# Side-chain substitutions at the interface of a minibinder with chorismate mutase

The target is chorismate mutase from Streptomyces.

Target sequence: MSTTAATTATTTRATGTAHGTEPPAGQIDDGRGRIDALDEQIIALVRERMTVSAGIQRARIASGGRRVHLAREMEILARYRDELGRPGTTMAMTLLELSRGRA

Starting binder sequence: SIEIVPEEEKEEILEELRRFFLKLAREYSREMRRAGGRGRRELREELLRIFRFFKRRLVGRYGFDEEEVEEIIREALA

Predicted starting complex, target first:
Amino acid sequence: MSTTAATTATTTRATGTAHGTEPPAGQIDDGRGRIDALDEQIIALVRERMTVSAGIQRARIASGGRRVHLAREMEILARYRDELGRPGTTMAMTLLELSRGRA
Amino acid sequence: SIEIVPEEEKEEILEELRRFFLKLAREYSREMRRAGGRGRRELREELLRIFRFFKRRLVGRYGFDEEEVEEIIREALA
Repeated sequence: MSTTAATTATTTRATGTAHGTEPPAGQIDDGRGRIDALDEQIIALVRERMTVSAGIQRARIASGGRRVHLAREMEILARYRDELGRPGTTMAMTLLELSRGRA
Repeated sequence: SIEIVPEEEKEEILEELRRFFLKLAREYSREMRRAGGRGRRELREELLRIFRFFKRRLVGRYGFDEEEVEEIIREALA
């Protein structure tokens, strides 16, 4: 019966309330919650990166103060650019500033 | 605080910088050719920010000669 198929499809969409009583607003709110969680994780990773970087710096200083790390910074910029494009280069520069000039 | 870099390491670092800046300039030029006027200006400004970022660190933090770094920048922009 053609009517049954059309009714089922329409009813299914009309009753698709699994994620949101208000389809557009609910979808946006769910997306924002996921973004907030991702941002929290990103911030935590940045803080961890800062801690690891500080430890590396202390180890280098303790072993005689010799520094060869600008080539490393260039590699980091290249990696972020390769993975994320031009905005990735800016992100990498910010991460490097957080790791070396904040104290 | 200034971090002392041995002279031999300075030369190696400058050579690496030269290669890196040339690669970046080449990549940005390709993107600038595809961009409109405003996009081209933004791309060039971003490239210059990267160059200045490394210049500040090399000269201000590690004691590199400013003119040597400026020459590398000029070469990359030529």

All structures and binding outcomes described here are computational predictions, and none comes from an experiment.

## The binder's first helix and loops

The first variant, P6I/E16F, is predicted to be severely damaging relative to the starting design, which serves as the template until a variant improves on it. Binder P6, in a loop, only grazes target R66, and binder E16, in the first helix, only grazes target M74. The variant cannot be placed reliably on the target, and such marginal original contacts do not explain so large a loss.

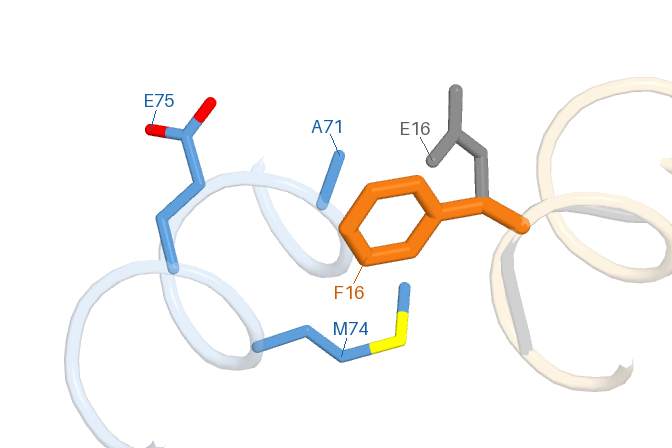
E16F is laid onto the starting design's pose near target A71, M74 and E75, with the old side chain gray, the new one orange and target residues blue. Only one of the repeated predictions is pictured each time, with dashes for its possible hydrogen bonds; the text follows the consensus of the predictions, so the two can differ.

With E16A/F64V, predicted binding is essentially unchanged, and the template stays. Alanine brushes target M74 as glutamate did, and binder loop position 64 has no lasting contact with either side chain. Binder E3 gains a salt bridge to target R66 as binder E9 loses its packing there. In this template, the E16 carboxylate appears dispensable.

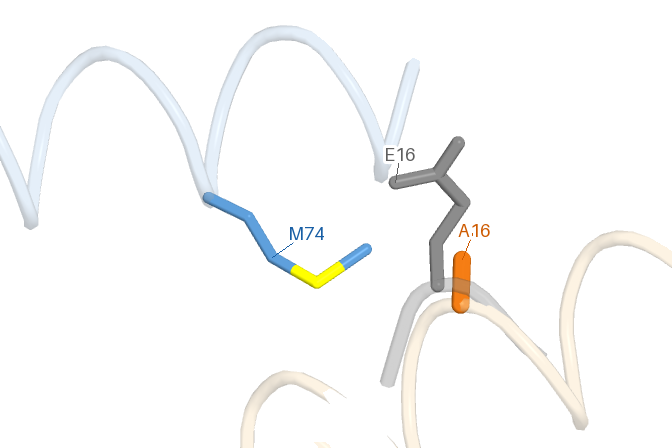
E16A is shown beside target M74.

## The second helix opposite target E73 and M93

R49S/F54Y is predicted to improve binding and becomes the template. Binder F54 lies against target E73, M74 and L77, whereas tyrosine rests on target L70 and E73 and hydrogen bonds to the latter. Its hydroxyl plausibly gives the carboxylate a partner that phenylalanine cannot offer. Binder position 49 only skims target M93 before and after, although its contribution cannot be separated. Elsewhere, binder E16 gains a salt bridge to target R66, and binder E46 a hydrogen bond to target T89.

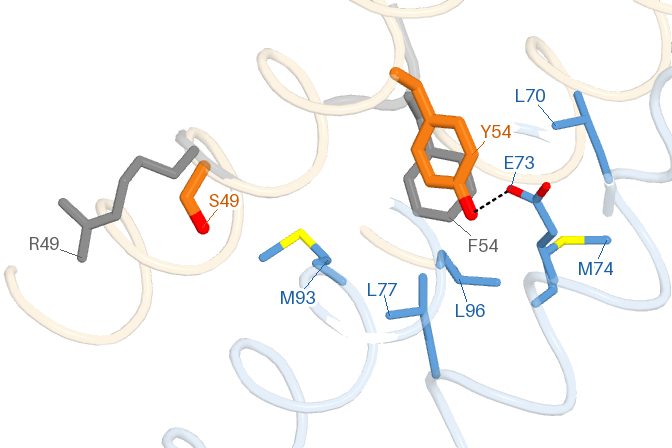
F54Y and R49S are shown with target L70, E73, M74, L77, M93 and L96.

Predicted binding is reduced by E42D/I50N, both in the second helix. Binder I50 spans target T89 and M93, but asparagine keeps only M93, and the hydrogen bond from binder E46 to target T89 disappears. The shorter acid at position 42 gives up a faint contact with target R86. A polar amide is probably a poor substitute for isoleucine against methionine.

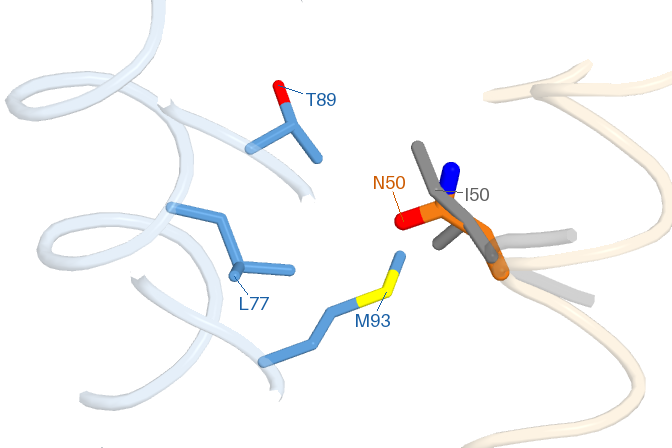
I50N is shown with target L77, T89 and M93.

At the same positions, E42W/I50M is predicted to destabilize the complex greatly. No dependable binding arrangement emerges, so there are no new contacts to interpret. Flexible methionine may fit target T89 and M93 less well than branched isoleucine, but the bulky tryptophan near target R86 could equally be responsible.

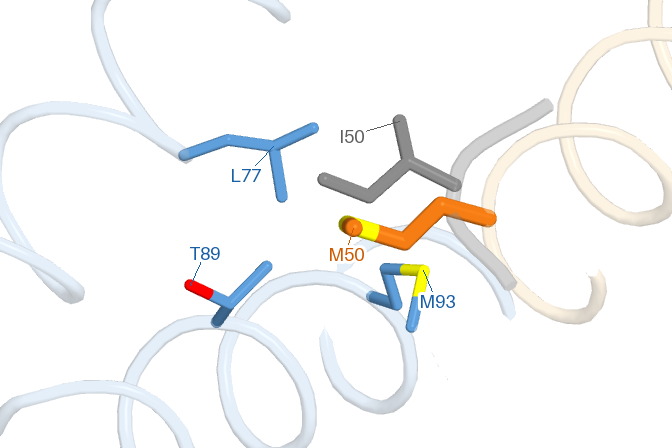
I50M is shown near target L77, T89 and M93.

L43Y/F53H, also in the second helix, is predicted to be strongly deleterious. Binder F53 covers target M93 and L96, while histidine meets M93 and E97. Tyrosine at position 43 loses leucine's light contact with target R81, which also exchanges salt bridges to binder E31 and E46 for one to E27. Poorer hydrophobic coverage and the rearranged charge pairs may both contribute.

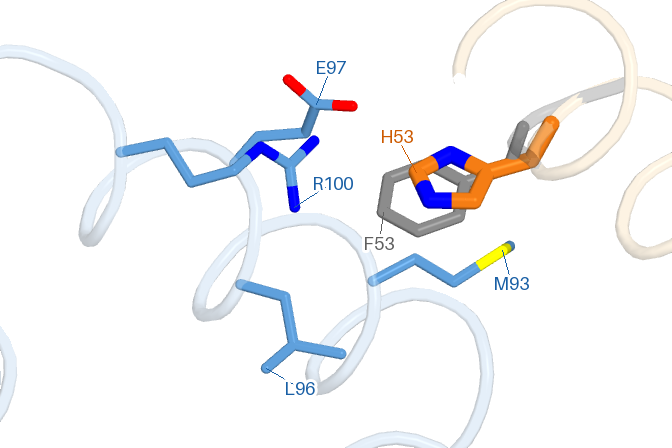
F53H is shown with target M93, L96, E97 and R100.

L17I/Y54R sharply reduces predicted binding. In the template, binder L17 and Y54 meet target L70 from different helices, and Y54 hydrogen bonds to target E73. The variant has no reliable placement. Arginine could in principle pair with that glutamate, but it lacks the aromatic ring, and the branching of isoleucine close to the backbone may disturb the same patch.

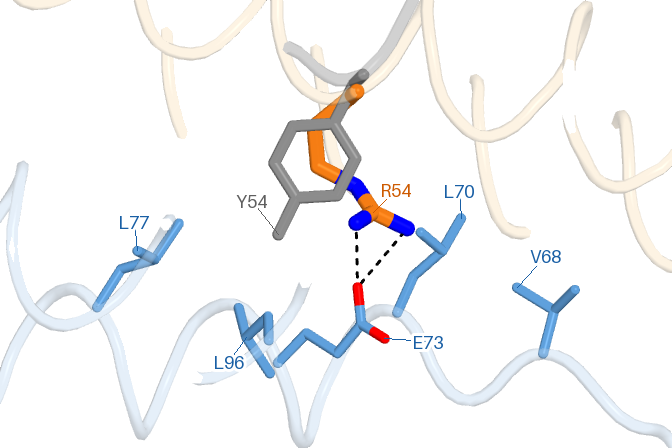
Y54R is shown among target V68, L70, E73, L77 and L96.

## The target's R66 loop and the M93 to R100 surface

E9Q/E16S, which removes two acids from the first helix, is predicted to impair binding. Binder E9 lies along target R66 and hydrogen bonds to the R67 backbone, while binder E16 pairs with target R66 and touches L70. Their replacements make only glancing contacts. The binder shifts and loses hydrogen bonds to target E73, T89 and R100, suggesting that one or both acids help to position it.

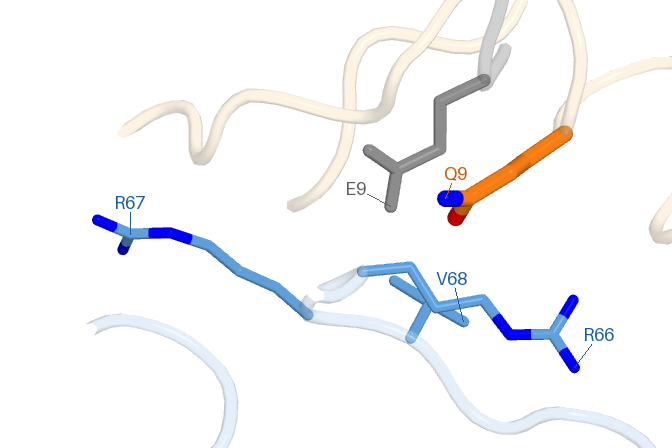
E9Q is shown beside target R66, R67 and V68.

I13V/R57N is predicted to be neutral and is not retained. Valine in the first helix keeps the contact with target V68 and adds L70. In the second helix, binder R57 gives up its salt bridge to target E73, and asparagine instead lies against target R100 and hydrogen bonds to it. That salt bridge therefore seems replaceable.

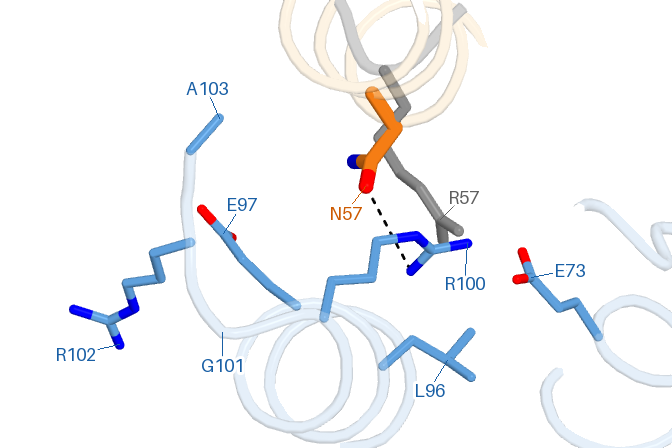
R57N is shown with target E73, L96, E97 and R100 through A103.

A large loss of binding is predicted for E16Y/E31D. Both template glutamates lie in the first helix and form salt bridges, E16 with target R66 and E31 with target R81, and the variant finds no trustworthy orientation. The resemblance to P6I/E16F suggests that position 16 accommodates aromatic rings poorly, although neither variant isolates that change.

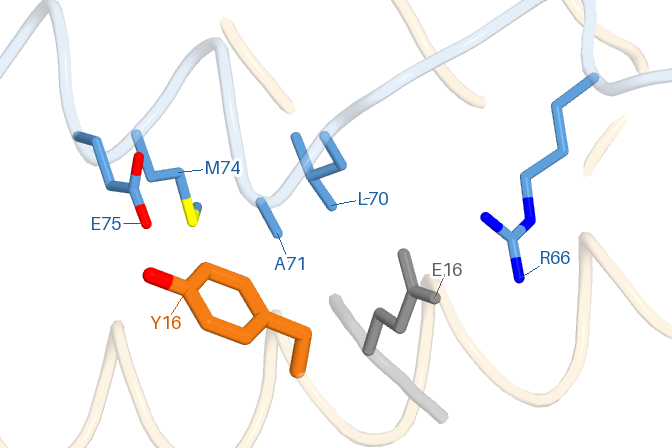
E16Y is shown near target R66, L70, A71, M74 and E75.

I4E/F53T is predicted to destabilize the complex. Threonine retains the contact with target M93 but not the one with L96, and binder loop position 4 loses a faint touch on target R67. The binder moves, breaking hydrogen bonds to target R67 and T89. As with histidine, the smaller, more polar residue at position 53 probably covers this hydrophobic surface incompletely.

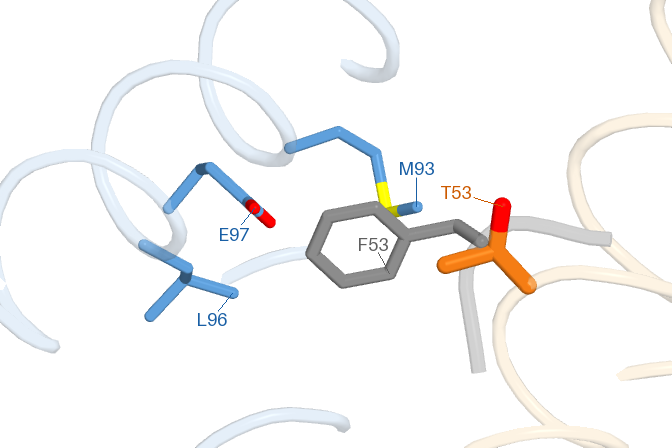
F53T is shown with target M93, L96 and E97.

## Around target R81 and R86

E46Y/R57L, in the second helix, is predicted to be advantageous and is carried forward as the template. Tyrosine forfeits the salt bridges of binder E46 to target R81 and R86, but lies against R86 and T89 and keeps a hydrogen bond to T89. Binder E27 and E31 now pair with target R81 and R86, respectively. Leucine at position 57 trades the salt bridge to target E73 for packing against R100. Both substitutions may exploit the broad surface of an arginine side chain, and their shares of the gain are unresolved.

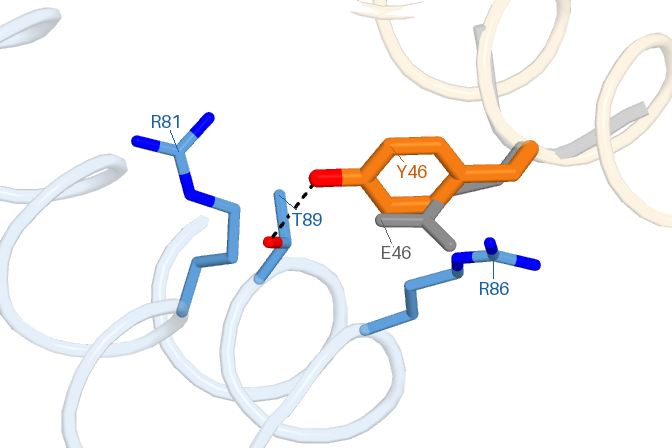
E46Y is shown with target R81, R86 and T89.

Against this template, L43E/Y46H reduces predicted binding. Binder E43 forms a salt bridge to target R86, and histidine keeps tyrosine's packing partners while hydrogen bonding to target T90 and the R86 backbone instead of T89. However, binder E31 loses target R86, and binder F53 loses target L96. The new polar contacts apparently fail to repay those displaced.

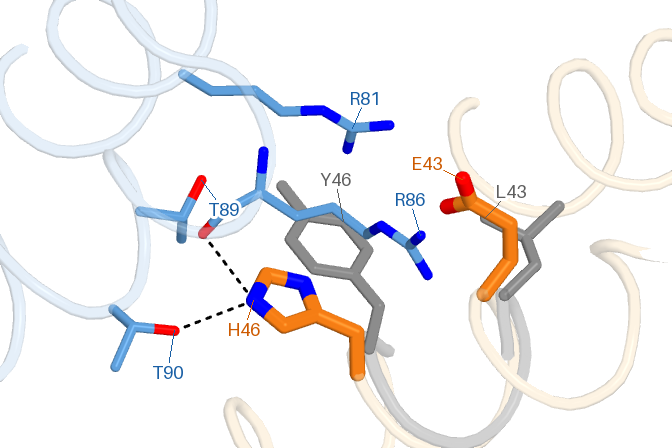
Y46H and L43E are shown with target R81, R86, T89 and T90.

E3A/E31W is predicted to be deleterious. Tryptophan replaces the salt bridge from binder E31 to target R86 with slight contacts to R81 and R86, and alanine in the binder's N-terminal loop drops a marginal contact with target R67. The indole may be poorly accommodated here, or the removal of two acids may weaken attraction to an arginine-rich surface.

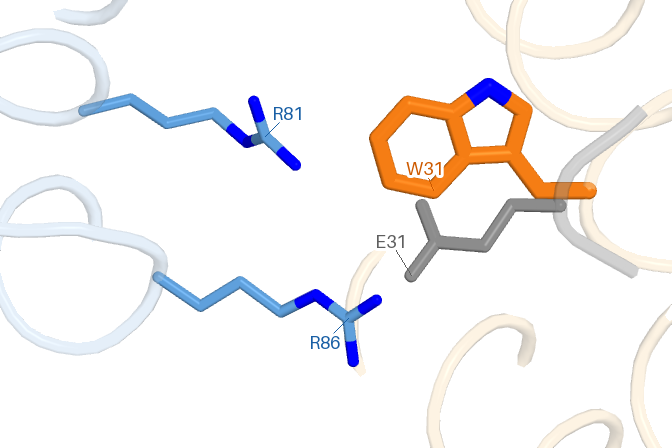
E31W is shown beside target R81 and R86.

Predicted binding also falls with E16L/Y28F, in the first helix. Leucine exchanges the salt bridge to target R66 for packing against L70 and M74, and phenylalanine sits more closely on target R81 than tyrosine did. Binder E12 takes over the pairing with target R66, but binder Y54 loses its hydrogen bond to target E73. That loss, shared with E9Q/E16S, may outweigh the added hydrophobic contact.

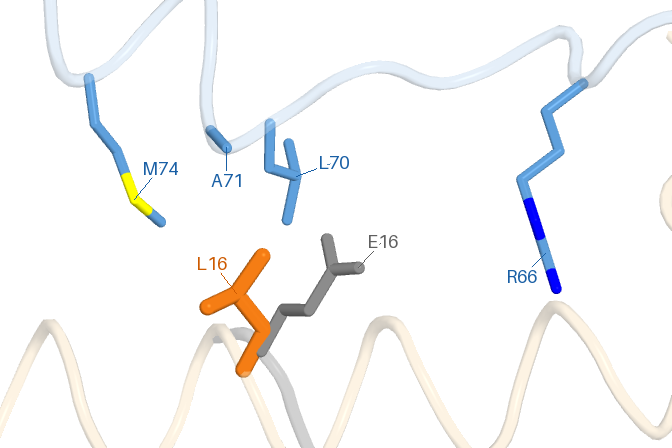
E16L is shown with target R66, L70, A71 and M74.

## The target's R66 to M74 segment and R100

P6E/F20V is predicted to stabilize the complex and becomes the template. Binder position 6 makes no persistent contact before or after. In the first helix, valine touches target A71 as well as M74, the partner of the original phenylalanine. Binder E16 now rests on target L70 and hydrogen bonds to the backbone of L70 and A71, although binder E27 loses target R81 and binder Y54 loses target L77. The smaller side chain may let the helix seat more snugly, but a contribution from the added charge cannot be excluded.

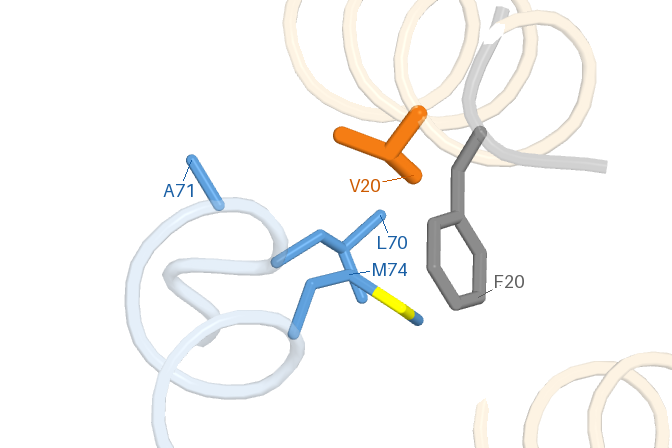
F20V is shown with target L70, A71 and M74.

E9L/E31D is predicted to be tolerated, with no gain to displace the template. Leucine still lies along target R66 but cannot hydrogen bond to the R67 backbone, and aspartate loses the salt bridge to target R86. Binder F21 gains contact with target M74. Neither polar interaction seems essential here, which points toward tyrosine as the larger liability in E16Y/E31D, albeit in a different template.

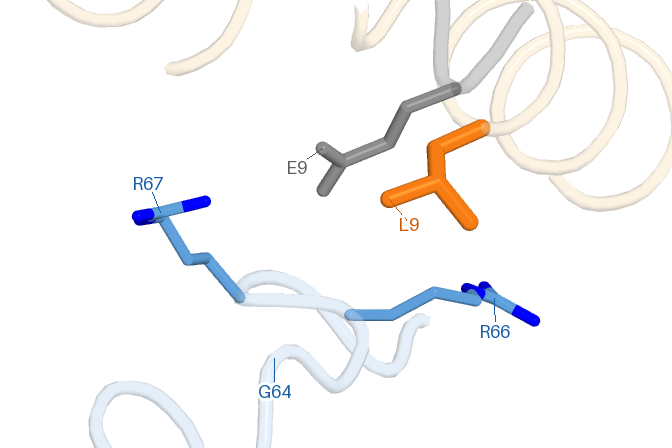
E9L is shown beside target G64, R66 and R67.

I13W/L57E is predicted to be damaging. Tryptophan presses against target R66 and V68, which isoleucine only brushes in this template. Glutamate at position 57 keeps the packing against target R100 and adds a salt bridge to it, but also sits close to target E97. Repulsion between the carboxylates may outweigh the new pairing, though the bulk of tryptophan could also matter.

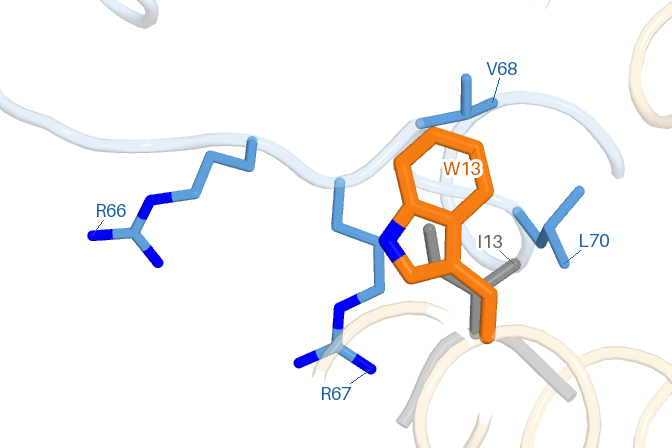
I13W is shown with target R66, R67, V68 and L70.

With E9D/L57E, predicted binding is again reduced. Aspartate stays against target R66 but loses the hydrogen bond to the R67 backbone. Binder E57 pairs with target R100, now without packing, and remains near target E97, while binder R61 approaches the like charges of target R100 and R102. Because L57E recurs in two impaired variants, and E9L/E31D loses the same hydrogen bond without evident cost, glutamate at position 57 is the likelier cause.

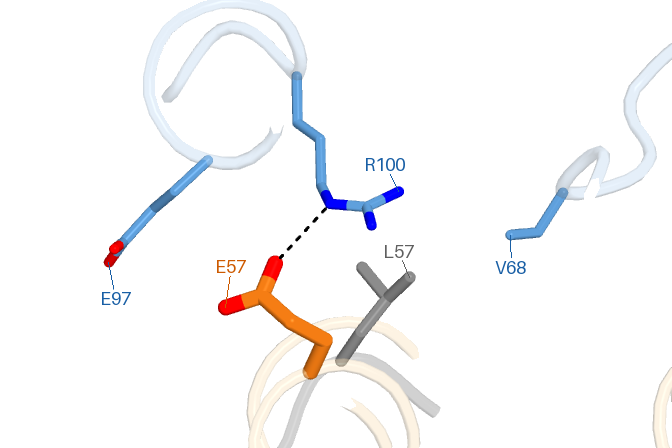
L57E is shown with target V68, E97 and R100.

## The interface as a whole

The best design overall is the P6E/F20V variant, which carries P6E/F20V/E46Y/R49S/F54Y/R57L relative to the start. Its predicted binding is greatly improved over the starting design, and its interface is modelled with confidence.

Final binder sequence: SIEIVEEEEKEEILEELRRVFLKLAREYSREMRRAGGRGRRELREYLLSIFRFYKRLLVGRYGFDEEEVEEIIREALA

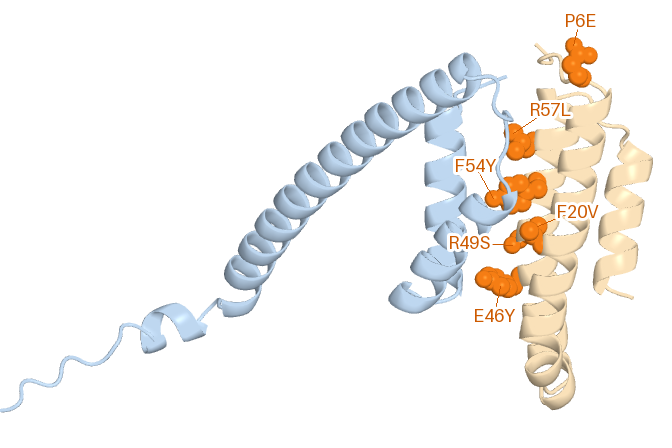
The final complex is shown with the target pale blue, the binder pale orange and the side chains that differ from the start as orange spheres.

The predictions favor a largely hydrophobic and aromatic face on the binder's second helix. I50 and F53 meet target M93, and L57 lies against target R100. Tyrosines at positions 46 and 54 combine packing with hydrogen bonds to target T89 and E73, respectively. Binder R61 and Y62 extend this face to the target's C-terminus and its R67 loop, although neither is varied.

On the first helix, the favored arrangement has aliphatic residues, L17 and a compact V20, against target L70, A71 and M74, with glutamate at position 16 reaching target R66 and the nearby backbone. Binder E9, Y28 and E31 add polar contacts to target R67, R81 and R86, and those of E9 and E31 appear negotiable.

Because the substitutions come in pairs, rules for single positions remain inferences. With that caution, the predictions disfavor aromatic residues at binder position 16, asparagine or methionine at 50, smaller polar residues at 53, arginine at 54, and an acid at 57 beside target E97. Despite the target's many arginines, they favor close packing supported by hydrogen bonds over simply adding salt bridges.